# Designing a nanobody against the FAD assembly factor SdhE

A tryptophan stands out on this face of SdhE, near the end of a helix and followed directly by two phenylalanines. Neighboring helices and loops add leucines, alanines and a few charged side chains to the site. The target is the FAD assembly factor SdhE from Chromatiaceae, and the binder is a 123-residue nanobody. All structures here come from a model, and the effects on binding are computed from them, not measured.

Target sequence: MDHATAHLSGSSAIDEEEKRRLRWSCRRGLLELEHLLGGFLDTGFERLSPAERQAFTALLAEDDQRLNDWFFGRSLPCDPQRRALIARILAEVSVLPPPADP

Starting nanobody: QVQLVESGGGLAKPGGSLRLSCVATGTLGNIIAWGWYRQAPGKDRELVAEINYAGTTKYADSVKGRFTISRDDAKNAVYLQMSDLKSEDTAVYYCNIELVRLARGRIVRDDYWGQGTRVTVSS

Co-folded model of the target and the binder:
Amino acid sequence: MDHATAHLSGSSAIDEEEKRRLRWSCRRGLLELEHLLGGFLDTGFERLSPAERQAFTALLAEDDQRLNDWFFGRSLPCDPQRRALIARILAEVSVLPPPADP
Amino acid sequence: QVQLVESGGGLAKPGGSLRLSCVATGTLGNIIAWGWYRQAPGKDRELVAEINYAGTTKYADSVKGRFTISRDDAKNAVYLQMSDLKSEDTAVYYCNIELVRLARGRIVRDDYWGQGTRVTVSS
């Protein structure tokens, strides 16, 4: 298991309070989706442009049923930017815990 | 189920142009990449061009500067504009789509392929 312990130095400004708020917003009724979103917050969010970060925040505001349908591949959002973001999340998170883990 | 329908193949002369199209239909999930591959007689299938979810493109060295991949998300379509065609471009061209989705316990990647469209470049 690789640890994401690399320190980013420089002027990249991610507000730690904002990241904690986003972590809370990653909570879902489906644990697999919660772990996917939280994993992306930990490993991919910092690579997003400001516009993409705003899109991620808006994505977390969607209800669980809609998110489930999109991430399980049952439907697609209309917005191309949102489609690309969901694809990125799924492509960049490589490991999920087993589904029965409380 | 996903179906890919290619069109635009045919006969061209050296220096000519063709535009391949591929339309995806059915239950589409999250698309991470569209690809064009080709297979000449007696050769392995090779990547020609790819465009991913972010719009990033990749080309085989042999087609750089001559071929352009593009996509239309509203139509679920991908295109290959082929210019300055050469006899070595003669092959069956295949559309490929790579999908990704969440599944119980893992992330699943699925590939779908078209039936191919023939491109023949001869003098």

Residues are numbered sequentially along each chain, not by an antibody scheme. Substitutions are always in the nanobody, and each design is built from and compared with the best design so far, initially the starting one.

## L102V

L102V in CDR3 gives a large predicted loss. The original leucine rests against target L33, L36, F71 and F72, and its backbone forms a hydrogen bond with that of F71. With valine, the model cannot place the nanobody reliably, so the new contacts are unknown. Valine is shorter and branches closer to the backbone, and it plausibly cannot span this hydrophobic patch. L102 stays.

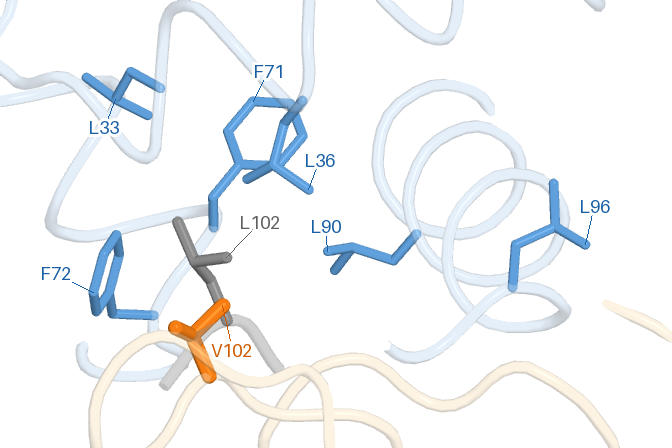
L102V beside target L33, L36, F71 and F72, with the old side chain in gray, the new one in orange and target residues in blue. Each close-up shows one of several predicted models, with close polar atoms joined by dashes; a bond that most other predictions lack is treated as absent in the text.

## N30G/R106K

With N30G in CDR1 and R106K in CDR3, the nanobody is much less likely to bind, by the model. N30 hydrogen-bonds to the backbone of target W70 and touches L90, whereas R106 only grazes target L96. The variant has no dependable pose. Removing the asparagine side chain looks the more disruptive change, but neither substitution is tested alone. Both are dropped.

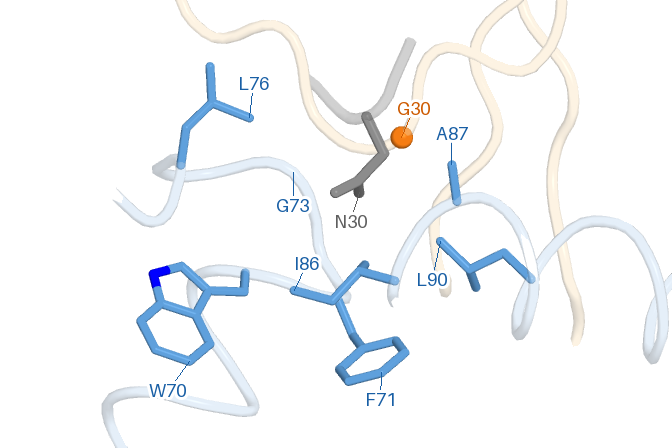
N30G near target W70, F71 and L90.

## L102R

L102R is predicted to destabilize the complex strongly. The arginine forms a salt bridge with target E32 and a hydrogen bond with N68, and still touches F72, but it gives up leucine's contacts with L33, L36 and F71.

The pose also shifts. Nanobody T27, N30 and I107 gain contacts with target R74, F71 and L36, respectively, while nanobody Y53 loses its hydrogen bond to target E92 and R101 leaves F72. The new polar contacts apparently do not make up for a poorer fit in the hydrophobic patch. Leucine is retained.

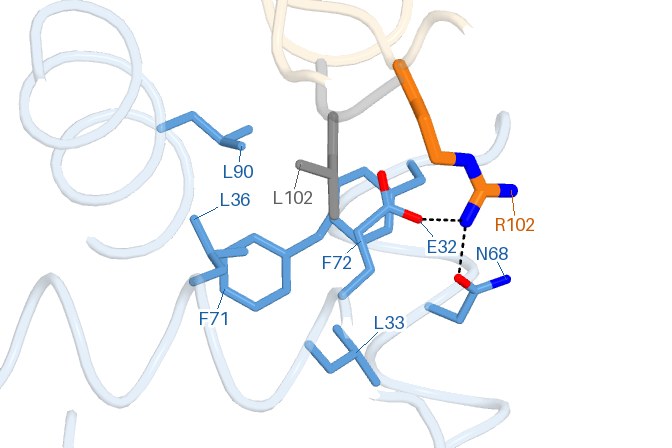
L102R among target E32, L33, L36, N68, F71 and F72.

## R104N

Predicted affinity is essentially unchanged by R104N. This CDR3 arginine lies at the rim of the interface, brushing target E32, F72 and P99, and asparagine keeps only a faint contact with E32. Although a glutamate is nearby, the positive charge seems to contribute little. The substitution is not carried forward.

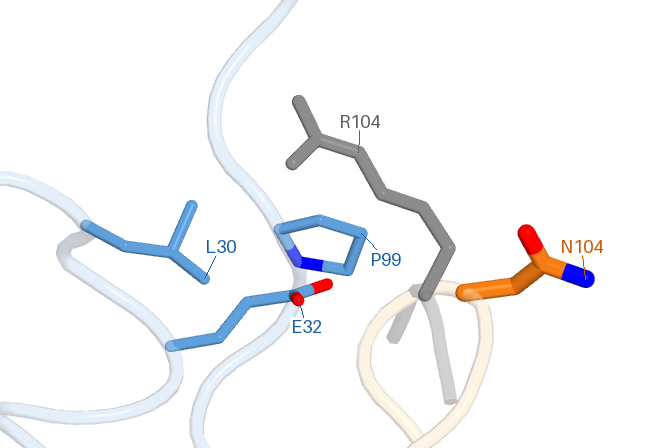
R104N near target L30, E32 and P99.

## Y53F

For Y53F in CDR2, predicted affinity is much lower. The tyrosine lies against A87 and R88 on a target helix and hydrogen-bonds to E92. Phenylalanine keeps the ring and lacks only the hydroxyl, yet the model finds no trustworthy arrangement for the complex. This suggests that the hydroxyl helps position the starting nanobody. Y53 stays.

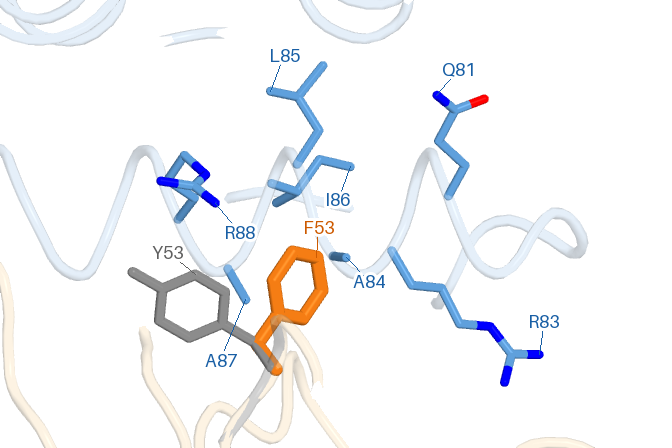
Y53F, with the variant laid onto the earlier design's pose, near target A84, A87 and R88.

## Y53M

Y53M produces a large predicted loss. The nanobody adopts a different pose, in which methionine touches target L76, I86, A87 and L90 in place of tyrosine's contacts with A87, R88 and E92. A flexible, nonpolar side chain can find hydrophobic neighbors here, but it offers neither the ring nor the hydroxyl that may hold the original orientation. It is set aside.

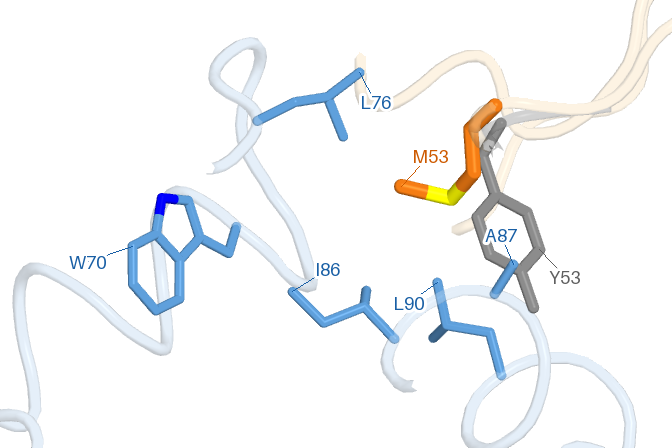
Y53M, with the old binder laid onto the new pose, near target L76, I86, A87 and L90.

## Y53H

The model makes Y53H far less likely to bind. Its pose is too uncertain for contacts to be read. Histidine is aromatic and can form hydrogen bonds, but it is shorter than tyrosine and may be unable to cover target A87 and R88 while also reaching E92. The starting nanobody remains the best design so far.

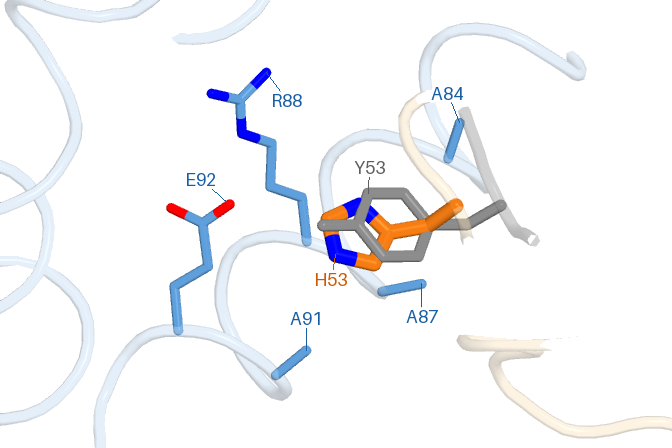
Y53H near target A87, R88, A91 and E92.

## G105Y

G105Y in CDR3 brings a predicted gain. Glycine contributes a backbone hydrogen bond to target E32. Tyrosine instead lies against E32 and P99, and that hydrogen bond is no longer seen. Aromatic rings sit well against proline and the carbon chain of glutamate, so the benefit probably comes from covering surface that glycine leaves open. This becomes the best design so far.

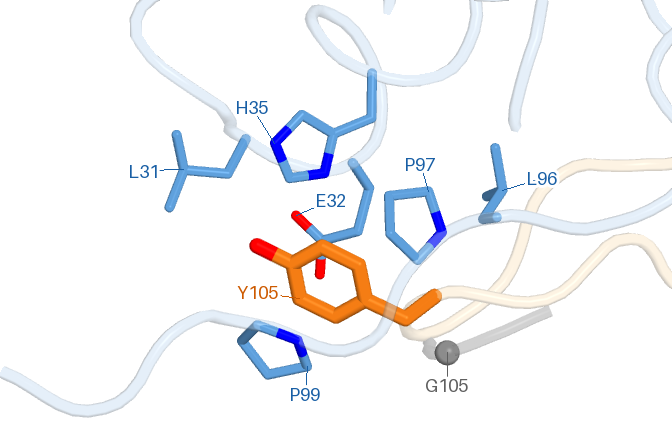
G105Y beside target L31, E32, P97 and P99.

## G29Y

Adding G29Y in CDR1 is predicted to stabilize the complex. The original glycine only skims target G73 and L76, in the loop after the aromatic helix, while tyrosine makes a firm contact with G73. Because that target residue has no side chain, a flat ring may be able to lie close against its backbone. The best design so far is now G29Y/G105Y.

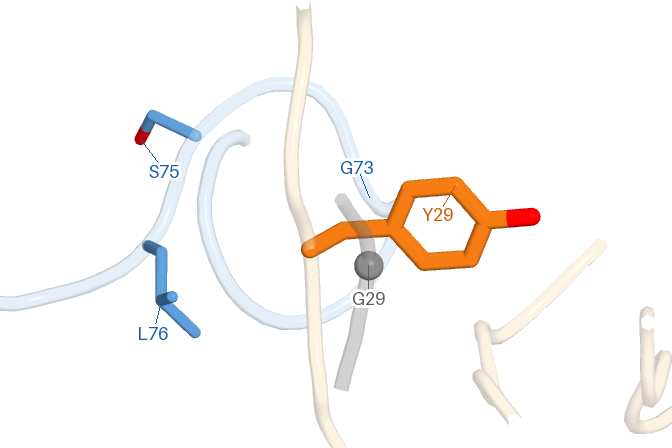
G29Y next to target G73, S75 and L76.

## L28Y

L28Y leaves predicted affinity about level. Leucine and tyrosine at this CDR1 position both touch target L76, and nanobody I32 picks up a contact with target A87. Either side chain appears to supply enough nonpolar surface for L76, with no clear return on the larger ring. L28 is kept.

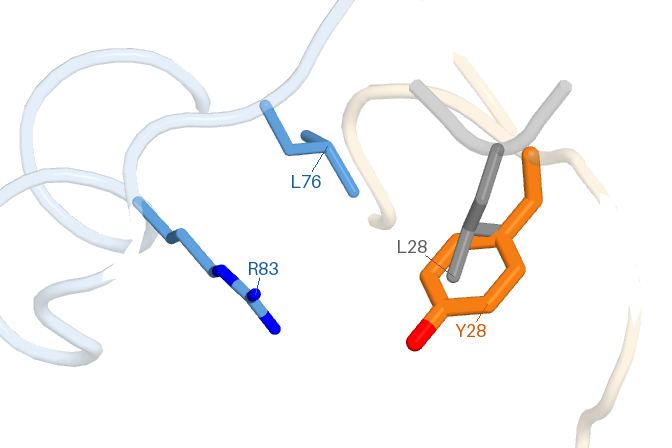
L28Y near target L76 and R83.

## Y29F/L102V

Together, Y29F and L102V cause a large predicted loss. Phenylalanine preserves the contact with target G73. Valine keeps the backbone hydrogen bond to target F71 and still touches F71 and F72, but it no longer reaches E32, L33 or L36. A new contact between nanobody I32 and target A87 does not compensate.

L102V alone was already strongly unfavorable in the starting design, which makes it the likely cause, though the effect of Y29F cannot be separated out. Neither is kept.

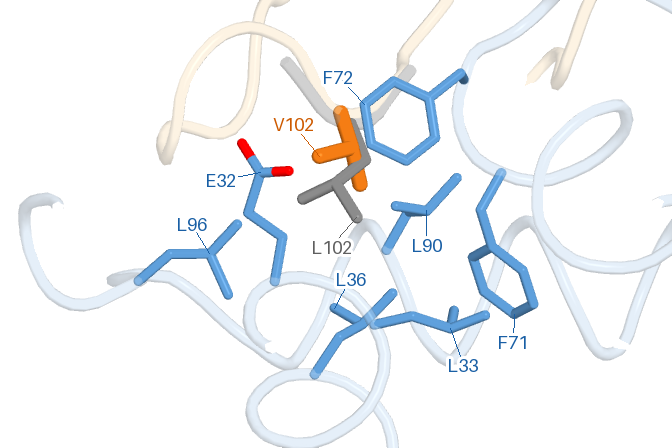
L102V among target E32, L33, L36, F71 and F72.

## Y29R

With Y29R, predicted affinity is lower. Arginine touches target G73 just as tyrosine does, so the contacts alone do not explain the difference. One possibility is that a flexible, charged chain covers the exposed backbone less well than a rigid ring. Y29 stays.

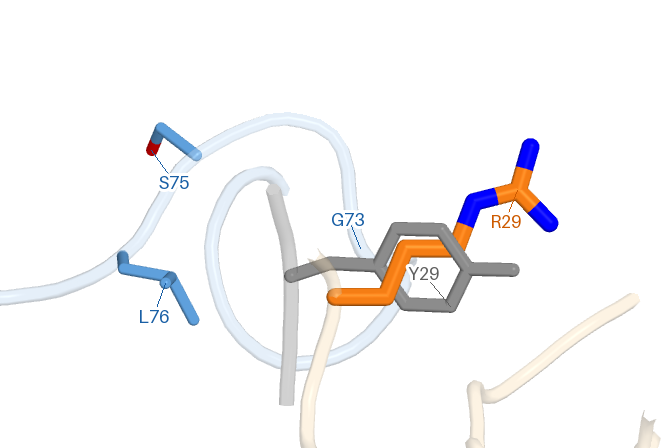
Y29R next to target G73, S75 and L76.

## Y29V

Y29V is predicted to destabilize the complex substantially. Valine retains the contact with target G73 and adds L76, and nanobody I32 gains target A87, so lost partners cannot account for the result. Shape may matter more: valine has no flat face, and its branching near the backbone could constrain CDR1. Tyrosine is retained.

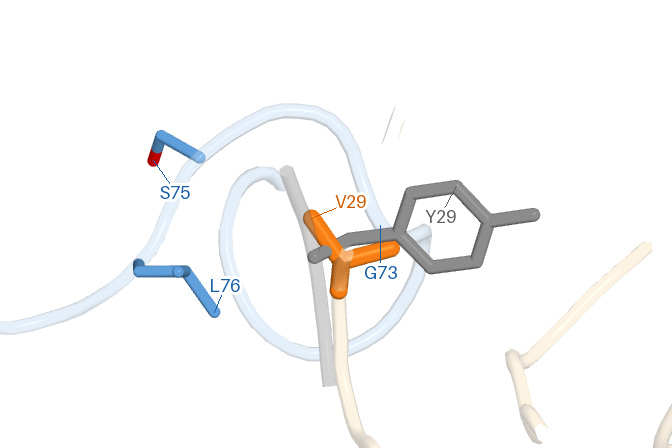
Y29V next to target G73, S75 and L76.

## R109N

R109N makes no appreciable difference to predicted binding. In the starting complex, this CDR3 arginine hydrogen-bonds to the backbone of target A91, but in the best design so far it only brushes L90 and A91. Asparagine has no consistent target contact, and nanobody I32 again gains target A87. The arginine seems dispensable in this setting, but replacing it offers no advantage and it stays.

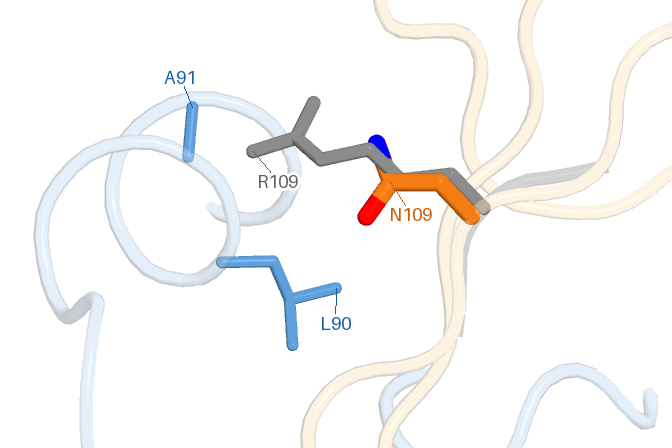
R109N near target L90 and A91.

## I32L/R104G

The nanobody with I32L in CDR1 and R104G in CDR3 is more likely to bind, by the model. Leucine touches target A91 as isoleucine did, and glycine, like arginine, only grazes target E32 and F72. The visible change is at nanobody Y105, which gains target L31 and loses P99.

Glycine may let CDR3 settle differently, or leucine may fit the helix better. The contacts do not decide between these, and neither substitution is isolated. Both are carried forward, making G29Y/I32L/R104G/G105Y the best design so far.

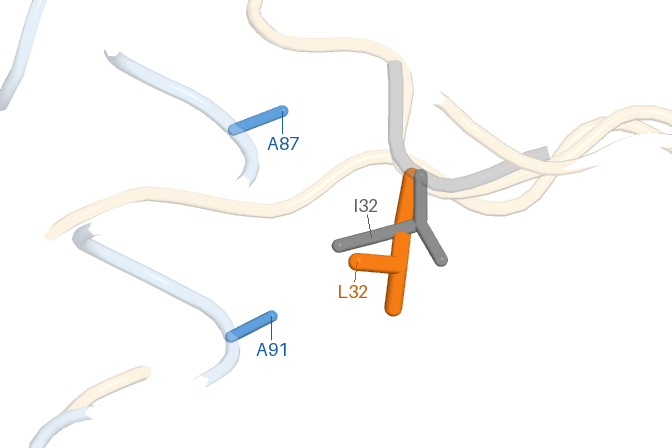
I32L beside target A87 and A91.

## Y105W/I107D

The CDR3 pair Y105W/I107D is roughly neutral for predicted affinity. Tyrosine touches target L31, E32 and P97, and tryptophan extends this to H35, V95, L96 and P98. Meanwhile, isoleucine's contacts with target L90 and V95 shrink to a glancing one between aspartate and L90, and nanobody L102 gains a contact with L90.

A broader ring may offset the cost of placing a charge beside hydrophobic residues, or both changes may matter little. The pair is not adopted.

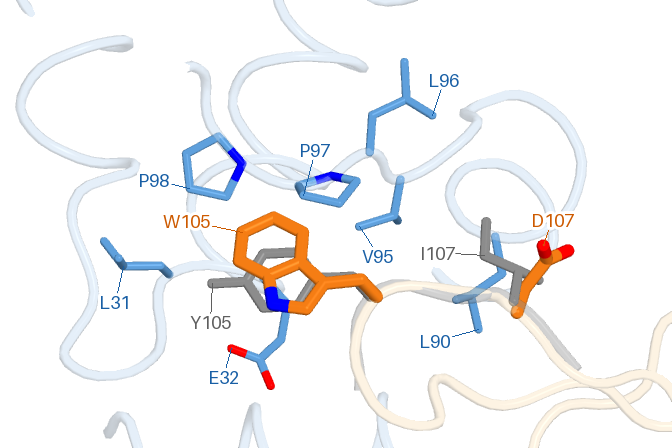
Y105W/I107D near target L31, E32, L90, V95, L96, P97 and P98.

## T27S/Y105F

Predicted affinity holds about steady with T27S/Y105F. In CDR1, threonine has only a marginal contact with target R74, and serine has no lasting one. Phenylalanine keeps target L31 and E32 and exchanges P97 for H35. The result suggests that the ring matters more than the hydroxyl at position 105, although two residues change at once. The best design so far is unchanged.

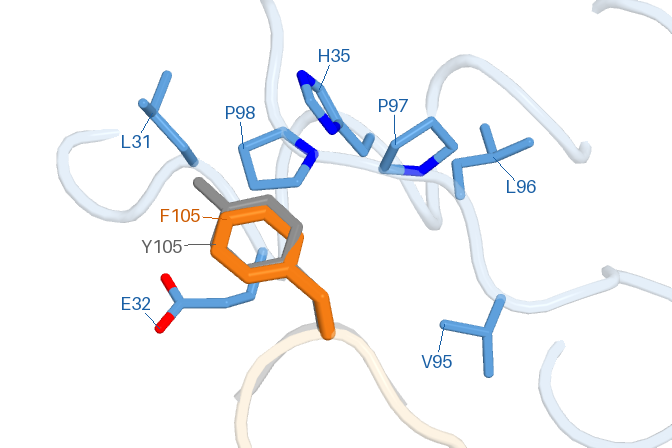
Y105F near target L31, E32, H35 and P97.

## R101L

R101L gives neither a clear predicted gain nor a loss. Both side chains at this CDR3 position rest against target F72 and G73. Arginine probably serves here through its carbon chain, a role that leucine can fill without the charge. R101 is retained.

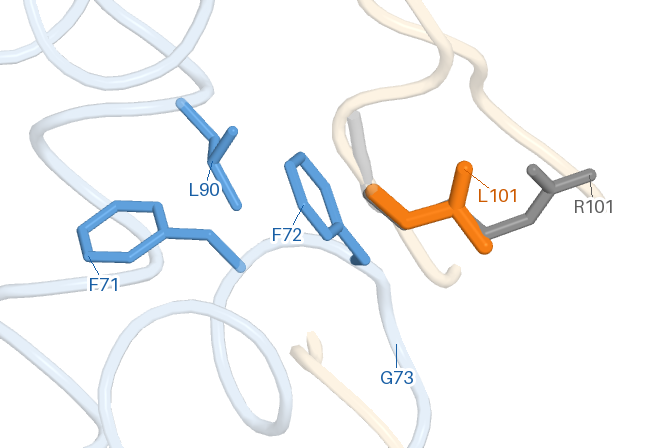
R101L beside target F71, F72 and G73.

## Y29V/L102W

For Y29V/L102W, the predicted loss is large. Valine touches target G73, S75 and L76, where tyrosine touches G73 alone. Tryptophan keeps the backbone hydrogen bond to target F71 and the contacts with E32, L36 and F72, adds contact with F71 and V95, and loses L33. Elsewhere, nanobody L28 leaves target L76, and framework residues D73 and N76 lose their hydrogen bonds to target R83.

Y29V alone was strongly unfavorable in an earlier background, so the loss cannot be assigned to tryptophan. Both substitutions are dropped.

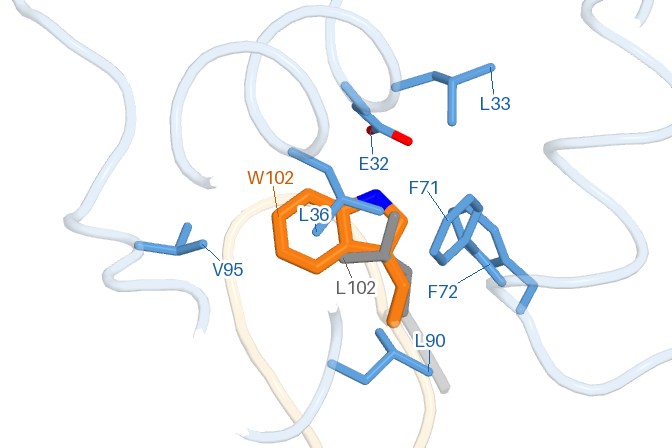
L102W among target E32, L33, L36, F71, F72 and V95.

## The resulting nanobody

The best design overall is G29Y/I32L/R104G/G105Y. Its predicted affinity is much higher than that of the starting nanobody, and the model is confident in its interface.

Final sequence: QVQLVESGGGLAKPGGSLRLSCVATGTLYNILAWGWYRQAPGKDRELVAEINYAGTTKYADSVKGRFTISRDDAKNAVYLQMSDLKSEDTAVYYCNIELVRLAGYRIVRDDYWGQGTRVTVSS

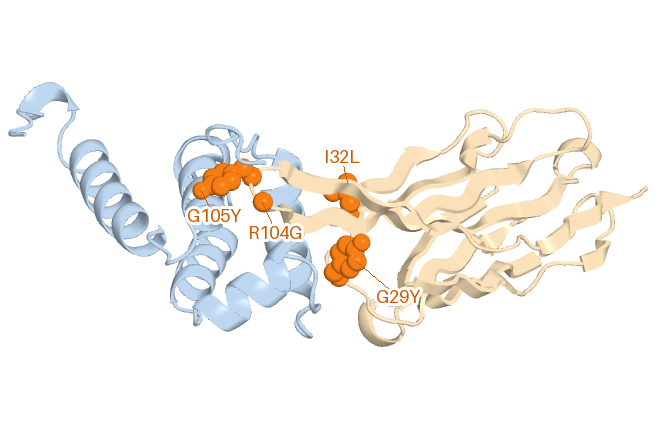
The whole final complex, with SdhE in pale blue, the nanobody in pale orange and the side chains that differ from the start as orange spheres.

## What SdhE wants from a binder

The predictions favor leucine at nanobody position 102, reaching target L33, L36 and F72 while its backbone bonds to F71. They also favor tyrosine at 53, against target A87, R88 and A91. Its hydrogen bond to E92 is seen in the starting complex but not the final one, so the hydroxyl's role remains an inference. N30, bonded to the backbone of target W70, is worth preserving, though it was only changed as part of a pair.

Around this core, the model prefers aromatic rings in place of two glycines: tyrosine at 29 against target G73, and tyrosine, or possibly phenylalanine or tryptophan, at 105 against target L31 and E32. L32 and G104 are favored as a pair. Nanobody V100 and I107 cover target L90, and framework D73 and N76 bond to target R83. Positions 28, 101, 104 and 109 tolerate the replacements tried.

The predictions argue against valine or arginine at either 29 or 102, and against phenylalanine, methionine or histidine at 53. An extra contact or a new salt bridge is not enough by itself: the modelled site appears to reward side chains whose shape fits and that preserve the existing pose.